User: The target is a MerR family transcriptional regulator from Pseudomonadota.

Target sequence: MSTTPKRVATRAATAEPATELTLLDISRTCAVQTDFILELIEEGVLAPLAGSAPGSWRFTTVQTRQVTVAARLQRDLGVNPAGAALALQLLDELETLRAQLAASASDDDSGPSSTRSD

Starting binder: PSEEIRELLSRVLSPERTESIVRLLERGASPGVSRRRAELYIEAGEYEVEVAEEEGALSPEQARALRDAFDEFRAALRASR

A model of the two together, with the target as the first chain:
Amino acid sequence: MSTTPKRVATRAATAEPATELTLLDISRTCAVQTDFILELIEEGVLAPLAGSAPGSWRFTTVQTRQVTVAARLQRDLGVNPAGAALALQLLDELETLRAQLAASASDDDSGPSSTRSD
Amino acid sequence: PSEEIRELLSRVLSPERTESIVRLLERGASPGVSRRRAELYIEAGEYEVEVAEEEGALSPEQARALRDAFDEFRAALRASR
Repeated sequence: MSTTPKRVATRAATAEPATELTLLDISRTCAVQTDFILELIEEGVLAPLAGSAPGSWRFTTVQTRQVTVAARLQRDLGVNPAGAALALQLLDELETLRAQLAASASDDDSGPSSTRSD
Repeated sequence: PSEEIRELLSRVLSPERTESIVRLLERGASPGVSRRRAELYIEAGEYEVEVAEEEGALSPEQARALRDAFDEFRAALRASR
């Protein structure tokens, strides 16, 4: 178990342990072809953890869920890869803002255990 | 440019896998794509072929023909840039 420094631990959106997945693992799991995955990488919304060549790329389970969402947008709504990348970015920003809002509401609701004014 | 590879792949892979690989090669050959990005796309296509070989979808002869066709594609792309 790694120790984190003493800084405020912001509750992030749910994070799962990293799992090493290959490009083909994601393709099979999300029912998409690899050219779609490559387009998400080109759009900058997805980046492999490691590897300089596609056969050595590794991805996380979090990235698999991102690809799944993008795949459903394409399949169900006809969204192209650029649109799917935009949607993923907006969803990530939304999750961040919702987490920040929930943290603020919790402070207000529970009364002052730490102060958040001006 | 990629028609030989498409024909070879279509004999052994599903239409969806065949077109995925062909689209990778066509993106690599697109005008304005850097040499480095073109190589990335071609390598992604080669990875798909290697996986198909590991799955037993390709005979050794078919795998060799595809590797040779990829080498020719790469050489043609270098000559045009």

Advisor: Every structure and outcome here is a computational prediction, untested by experiment.

User: The first trial makes S20D and Y47H in the binder. What happens?

Advisor: Predicted binding is reduced, and the variant has no reliable placement on the target. Binder S20, in helix 2, hydrogen-bonds to target D35, while Y47, in helix 3, rests against target L23, L24 and G55. An aspartate might repel D35, and histidine offers the leucines less nonpolar surface, so either could be responsible. The starting binder remains the working design.

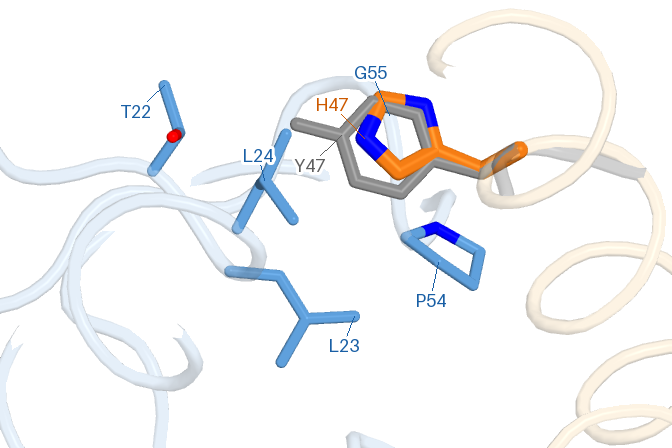
Y47H overlaid on the earlier pose near target L23, L24 and G55, with the old side chain gray, the new one orange and target residues blue. Each close-up shows one of several predicted models, with close polar atoms joined by dashes; a bond that most other predictions lack is treated as absent in the text.

User: What about L24N, R27K and F70I?

Advisor: This variant is predicted to bind much more tightly and becomes the working design. In helix 2, binder L24 lies against target D35 and L38, whereas N24 stays beside D35 and hydrogen-bonds to target T34. Binder K27 forms salt bridges with target D35 and E39, replacing arginine's with E39 and E42. Position 70, in helix 4, makes no lasting contact either way. Helix 2 may now suit this polar, acidic patch better, though no substitution can be credited alone.

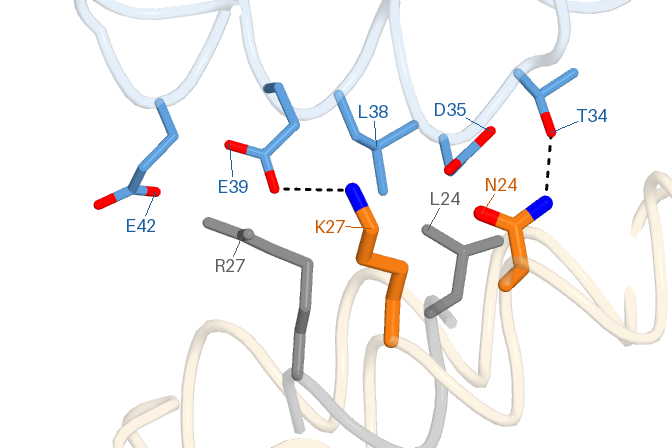
L24N and R27K beside target T34, D35, L38, E39 and E42.

User: And L40R, in helix 3?

Advisor: Predicted binding is improved, so R40 is carried forward. The leucine sits against target P54 and W57. Arginine gives up P54, keeps W57 and adds a salt bridge to target E42. Its long stem and charged tip probably suit a spot where an aromatic ring neighbors an acid.

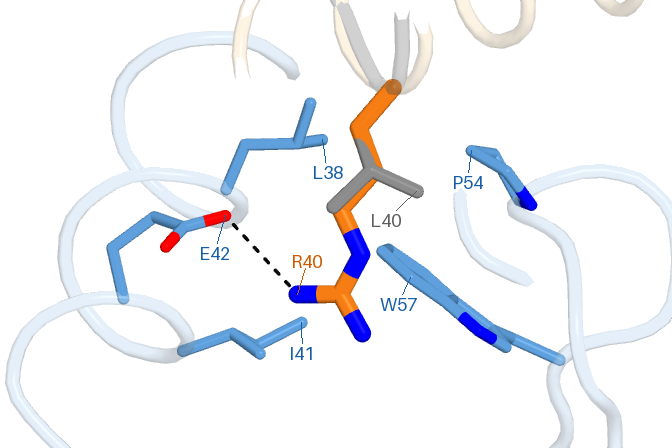
L40R among target E42, P54 and W57.

User: Does A44R help or hurt?

Advisor: It is predicted to impair binding severely, and is dropped. Binder A44, in helix 3, nestles against target L38 and P54. The variant finds no dependable pose, plausibly because a long, charged side chain cannot fit that nonpolar space.

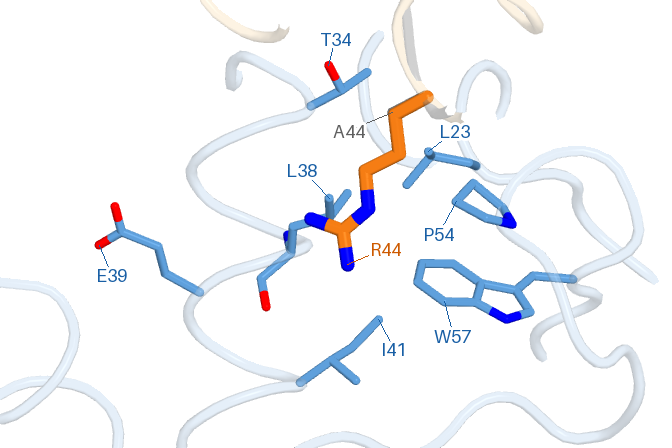
A44R overlaid on the earlier pose near target L23, L38 and P54.

User: How does V51Q fare?

Advisor: Predicted binding is essentially unchanged, and the working design keeps valine. Both side chains touch target L24 from helix 3, suggesting that glutamine's carbon stem can supply this contact too.

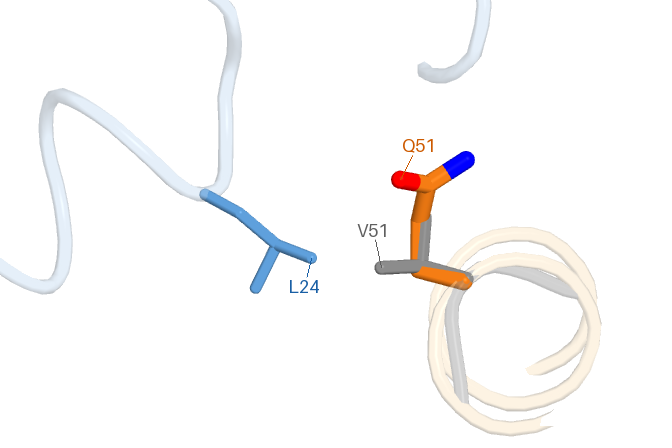
V51Q beside target L24, with the old binder overlaid on the new pose.

User: What do N24G, Y41A and E48H do together?

Advisor: The result is expected to be a far weaker binder, with no trustworthy pose, and is set aside. In the working design, N24 and E48 both hydrogen-bond to target T34, E48 also touches target L24, and Y41 covers target D35 and L38. Glycine and alanine cannot replace those side chains, and glycine may also loosen helix 2, but the individual costs are unknown.

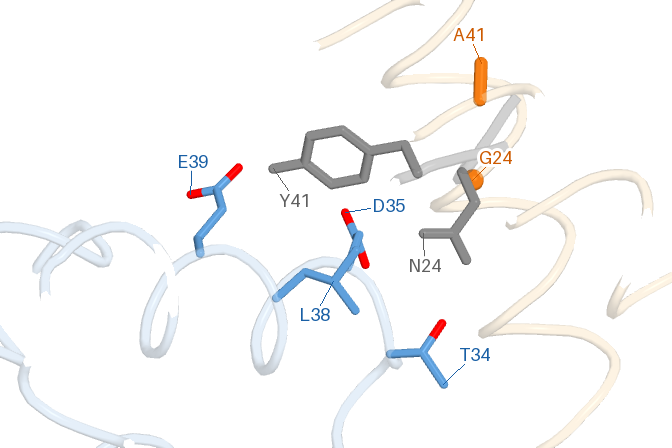
Y41A and N24G overlaid on the earlier pose near target T34, D35, L38 and E39.

User: What about E43F alone?

Advisor: It is far inferior by the score, so E43 stays. Glutamate and phenylalanine both lie against target P54 from helix 3. Although aromatic rings often pair well with proline, this one gains no new partner, and the contacts do not explain the drop.

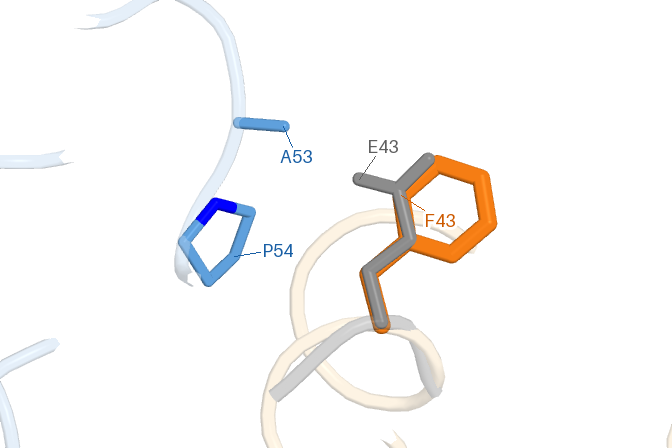
E43F next to target A53 and P54.

User: Next come S20T, N24V and A44T.

Advisor: The variant is predicted to bind more weakly and is not kept. Binder S20 by now only grazes target T34, and T20 has no consistent contact. V24 loses asparagine's hydrogen bond to T34, merely brushing it and target L38. T44 retains target L38 and P54 and adds T34. The lost bond could matter, as could a hydroxyl in the nonpolar space around position 44.

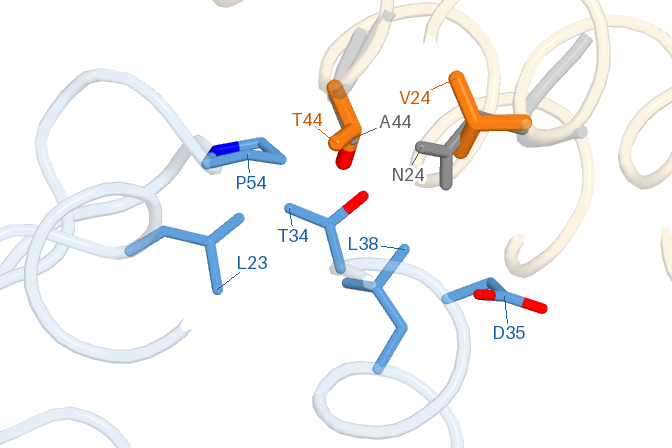
A44T and N24V among target L23, T34, D35, L38 and P54.

User: What happens with R40W?

Advisor: Predicted binding is reduced, and arginine stays. Tryptophan touches target I41, P54 and W57, but the salt bridge to target E42 disappears, as does binder A44's contact with target L38. The rigid ring may hold its neighbor away from the surface, so extra nonpolar contact need not help.

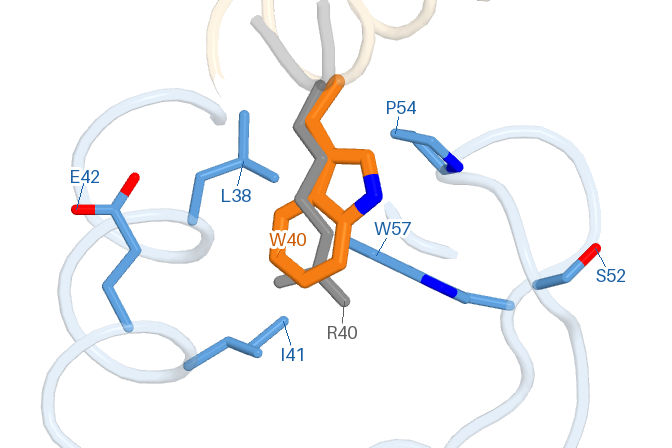
R40W among target I41, E42, P54 and W57.

User: And R40K with E48D and E55D?

Advisor: These are predicted to impair binding sharply, leaving the working design as it is. Binder K40 hydrogen-bonds to the backbone of target S52 but loses target E42 and W57. The shorter D48 hardly reaches target T34, giving up that hydrogen bond and target L24. D55, in helix 3, preserves the salt bridge to target R28, while binder R23 loses a hydrogen bond to target Q33. Every charge is conserved, so reach and shape probably matter.

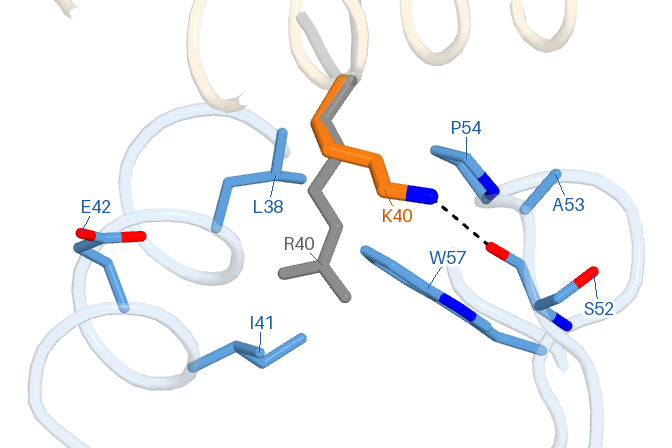
R40K near target E42, S52 and W57.

User: How about R37T, A44V and E55A?

Advisor: Predicted binding stays about the same, and none is adopted. In helix 3, T37 replaces arginine's salt bridge to target E42 with a hydrogen bond. V44 keeps target P54 and trades L38 for L23, while binder R40 picks up target L38. A55 loses the salt bridge to target R28. Either those two bridges contribute little or gains elsewhere offset them.

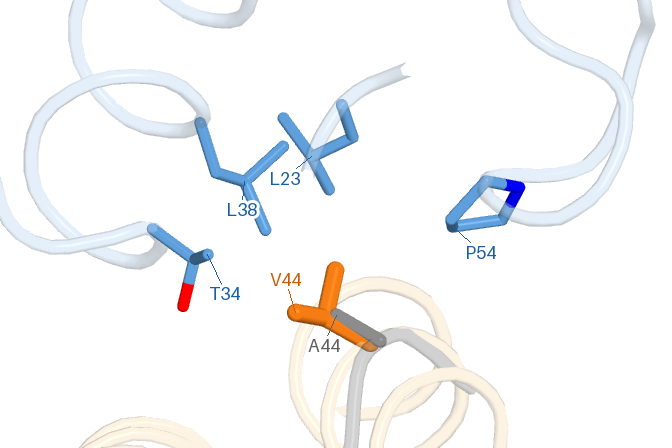
A44V among target L23, L38 and P54.

User: What is the effect of N24I and R37D?

Advisor: The pair is inferior by the score and is discarded. Binder I24 lies against target T34, D35 and L38 but cannot supply asparagine's hydrogen bond. D37 puts a negative charge next to target E42, where arginine forms a salt bridge. Repulsion and the missing bond are both plausible causes.

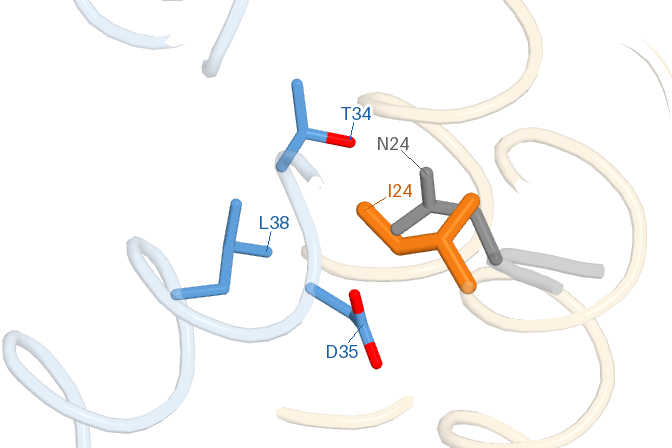
N24I beside target T34, D35 and L38.

User: And R37I with A44I?

Advisor: This is expected to be a stronger binder, and it becomes the working design. Binder I44 reaches target L23 as well as alanine's partners, L38 and P54. I37 rests against target E42 without a salt bridge. Binder R40 also loses its bridge to E42, gaining target L38 and a hydrogen bond to the backbone of target S52, and binder R23 loses its hydrogen bond to target Q33. Fuller nonpolar packing may outweigh these losses, though neither substitution is tested alone.

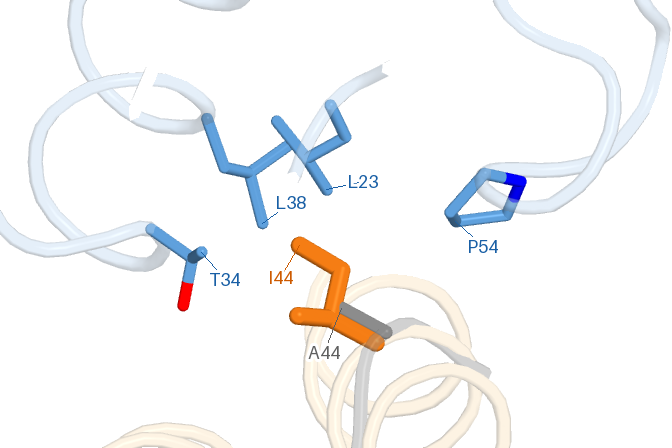
A44I among target L23, L38 and P54.

User: What does R23S do in helix 2?

Advisor: The variant is predicted to bind more weakly, so R23 is retained. Arginine lies along target Q33 and D35 and forms a salt bridge with D35. Serine manages only a hydrogen bond to D35, and binder Y47 loses its hydrogen bond to target T22. Length and positive charge both seem useful here.

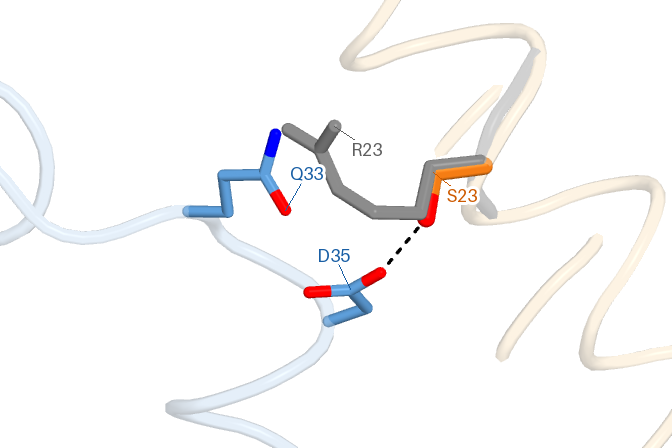
R23S beside target Q33 and D35.

User: What about R23K, E48V and V51W?

Advisor: Predicted binding is greatly reduced, with no clear pose, and the set is dropped. Lysine keeps the charge that binder R23 presents to target D35, but valine cannot reproduce binder E48's hydrogen bond to target T34. Tryptophan may also crowd target L24, which binder V51 touches. These effects cannot be separated.

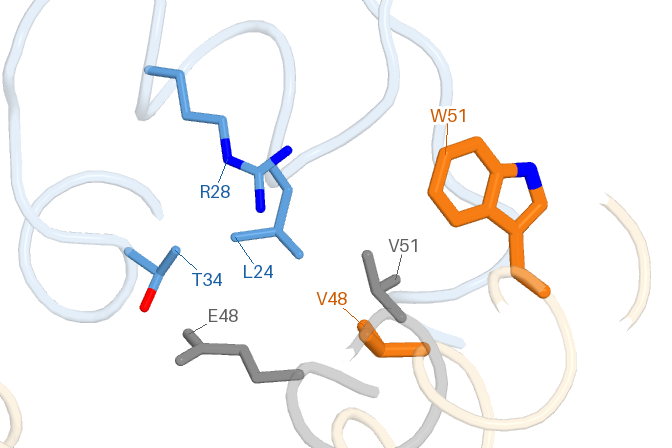
E48V and V51W overlaid on the earlier pose near target L24, R28 and T34.

User: How do K27S and E55Q turn out?

Advisor: They are predicted to impair binding heavily and are not kept. The pose becomes uncertain once both charges go: binder K27 pairs with target D35 and E39, and binder E55 with target R28. Since an earlier variant tolerates E55A, the lysine is the likelier loss, though that is an inference.

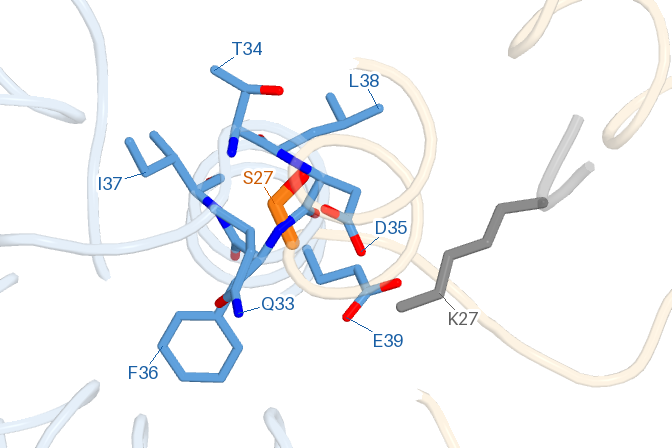
K27S overlaid on the earlier pose near target D35 and E39.

User: And R23K with Y41G?

Advisor: This is expected to be a much weaker binder, again without a settled pose, so the working design stands. Binder Y41 covers target D35, L38 and E39 and hydrogen-bonds to E39. Glycine removes that side chain and may destabilize helix 3. However, R23K, facing target Q33 and D35, appears only in variants that fare badly and may share the blame.

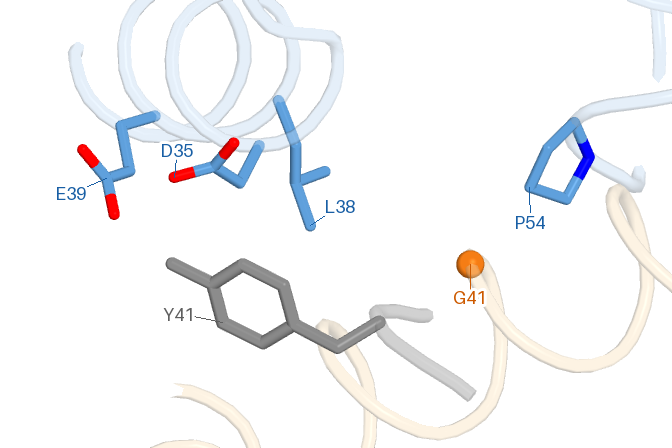
Y41G overlaid on the earlier pose near target D35, L38 and E39.

User: What happens with R17K, E43Q and Y47F?

Advisor: Predicted binding is roughly unchanged, and these are not carried forward. In helix 2, binder R17 sits near the like-charged target R28, while K17 makes no persistent contact. Q43 keeps target P54. F47 loses target L23 and the hydrogen bond to target T22, but touches T22, L24 and G55. Binder R40 switches from target S52 back to E42. The ring at 47 may matter more than its hydroxyl.

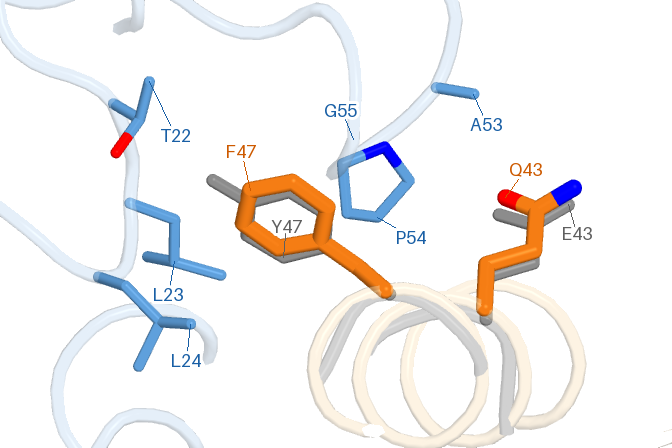
Y47F and E43Q near target T22, L23, L24, P54 and G55.

User: Which design is best overall?

Advisor: The one carrying L24N, R27K, R37I, L40R, A44I and F70I. It is predicted to bind far more tightly than the starting binder, with a confidently modelled interface.

Final binder: PSEEIRELLSRVLSPERTESIVRNLEKGASPGVSRRIAERYIEIGEYEVEVAEEEGALSPEQARALRDAIDEFRAALRASR

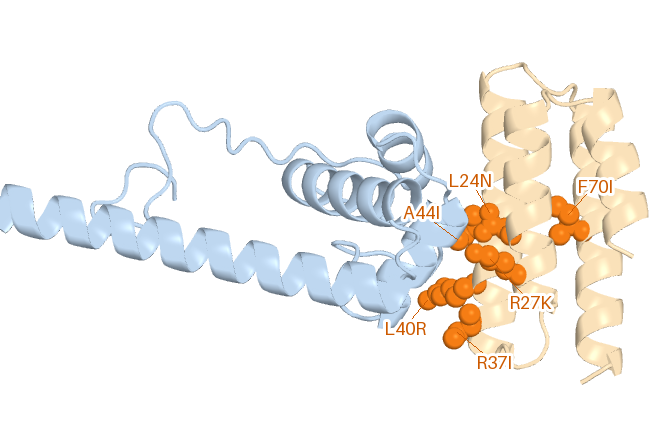
The final complex, with the target pale blue, the binder pale orange and side chains that differ from the start as orange spheres.

User: What does this target want from a binder?

Advisor: The predictions favor a positive, polar helix 2 against the target's acidic patch: binder R23 and K27 for target D35 and E39, and N24 to hydrogen-bond to target T34.

Along helix 3, they favor Y41 over target L38, R40 against target W57, isoleucine at 44 among target L23, L38 and P54, an aromatic ring at 47 beside target L24, and a full-length glutamate at 48 to reach target T34. Binder positions 37, 51 and 55 appear more forgiving.

The clearest substitutions to avoid in the binder are arginine at 44, phenylalanine at 43, tryptophan at 40 and serine at 23. Combined trials also argue, less firmly, against acids facing target D35 or E42, nonpolar residues at binder position 24, and shortening binder K27, Y41 or E48.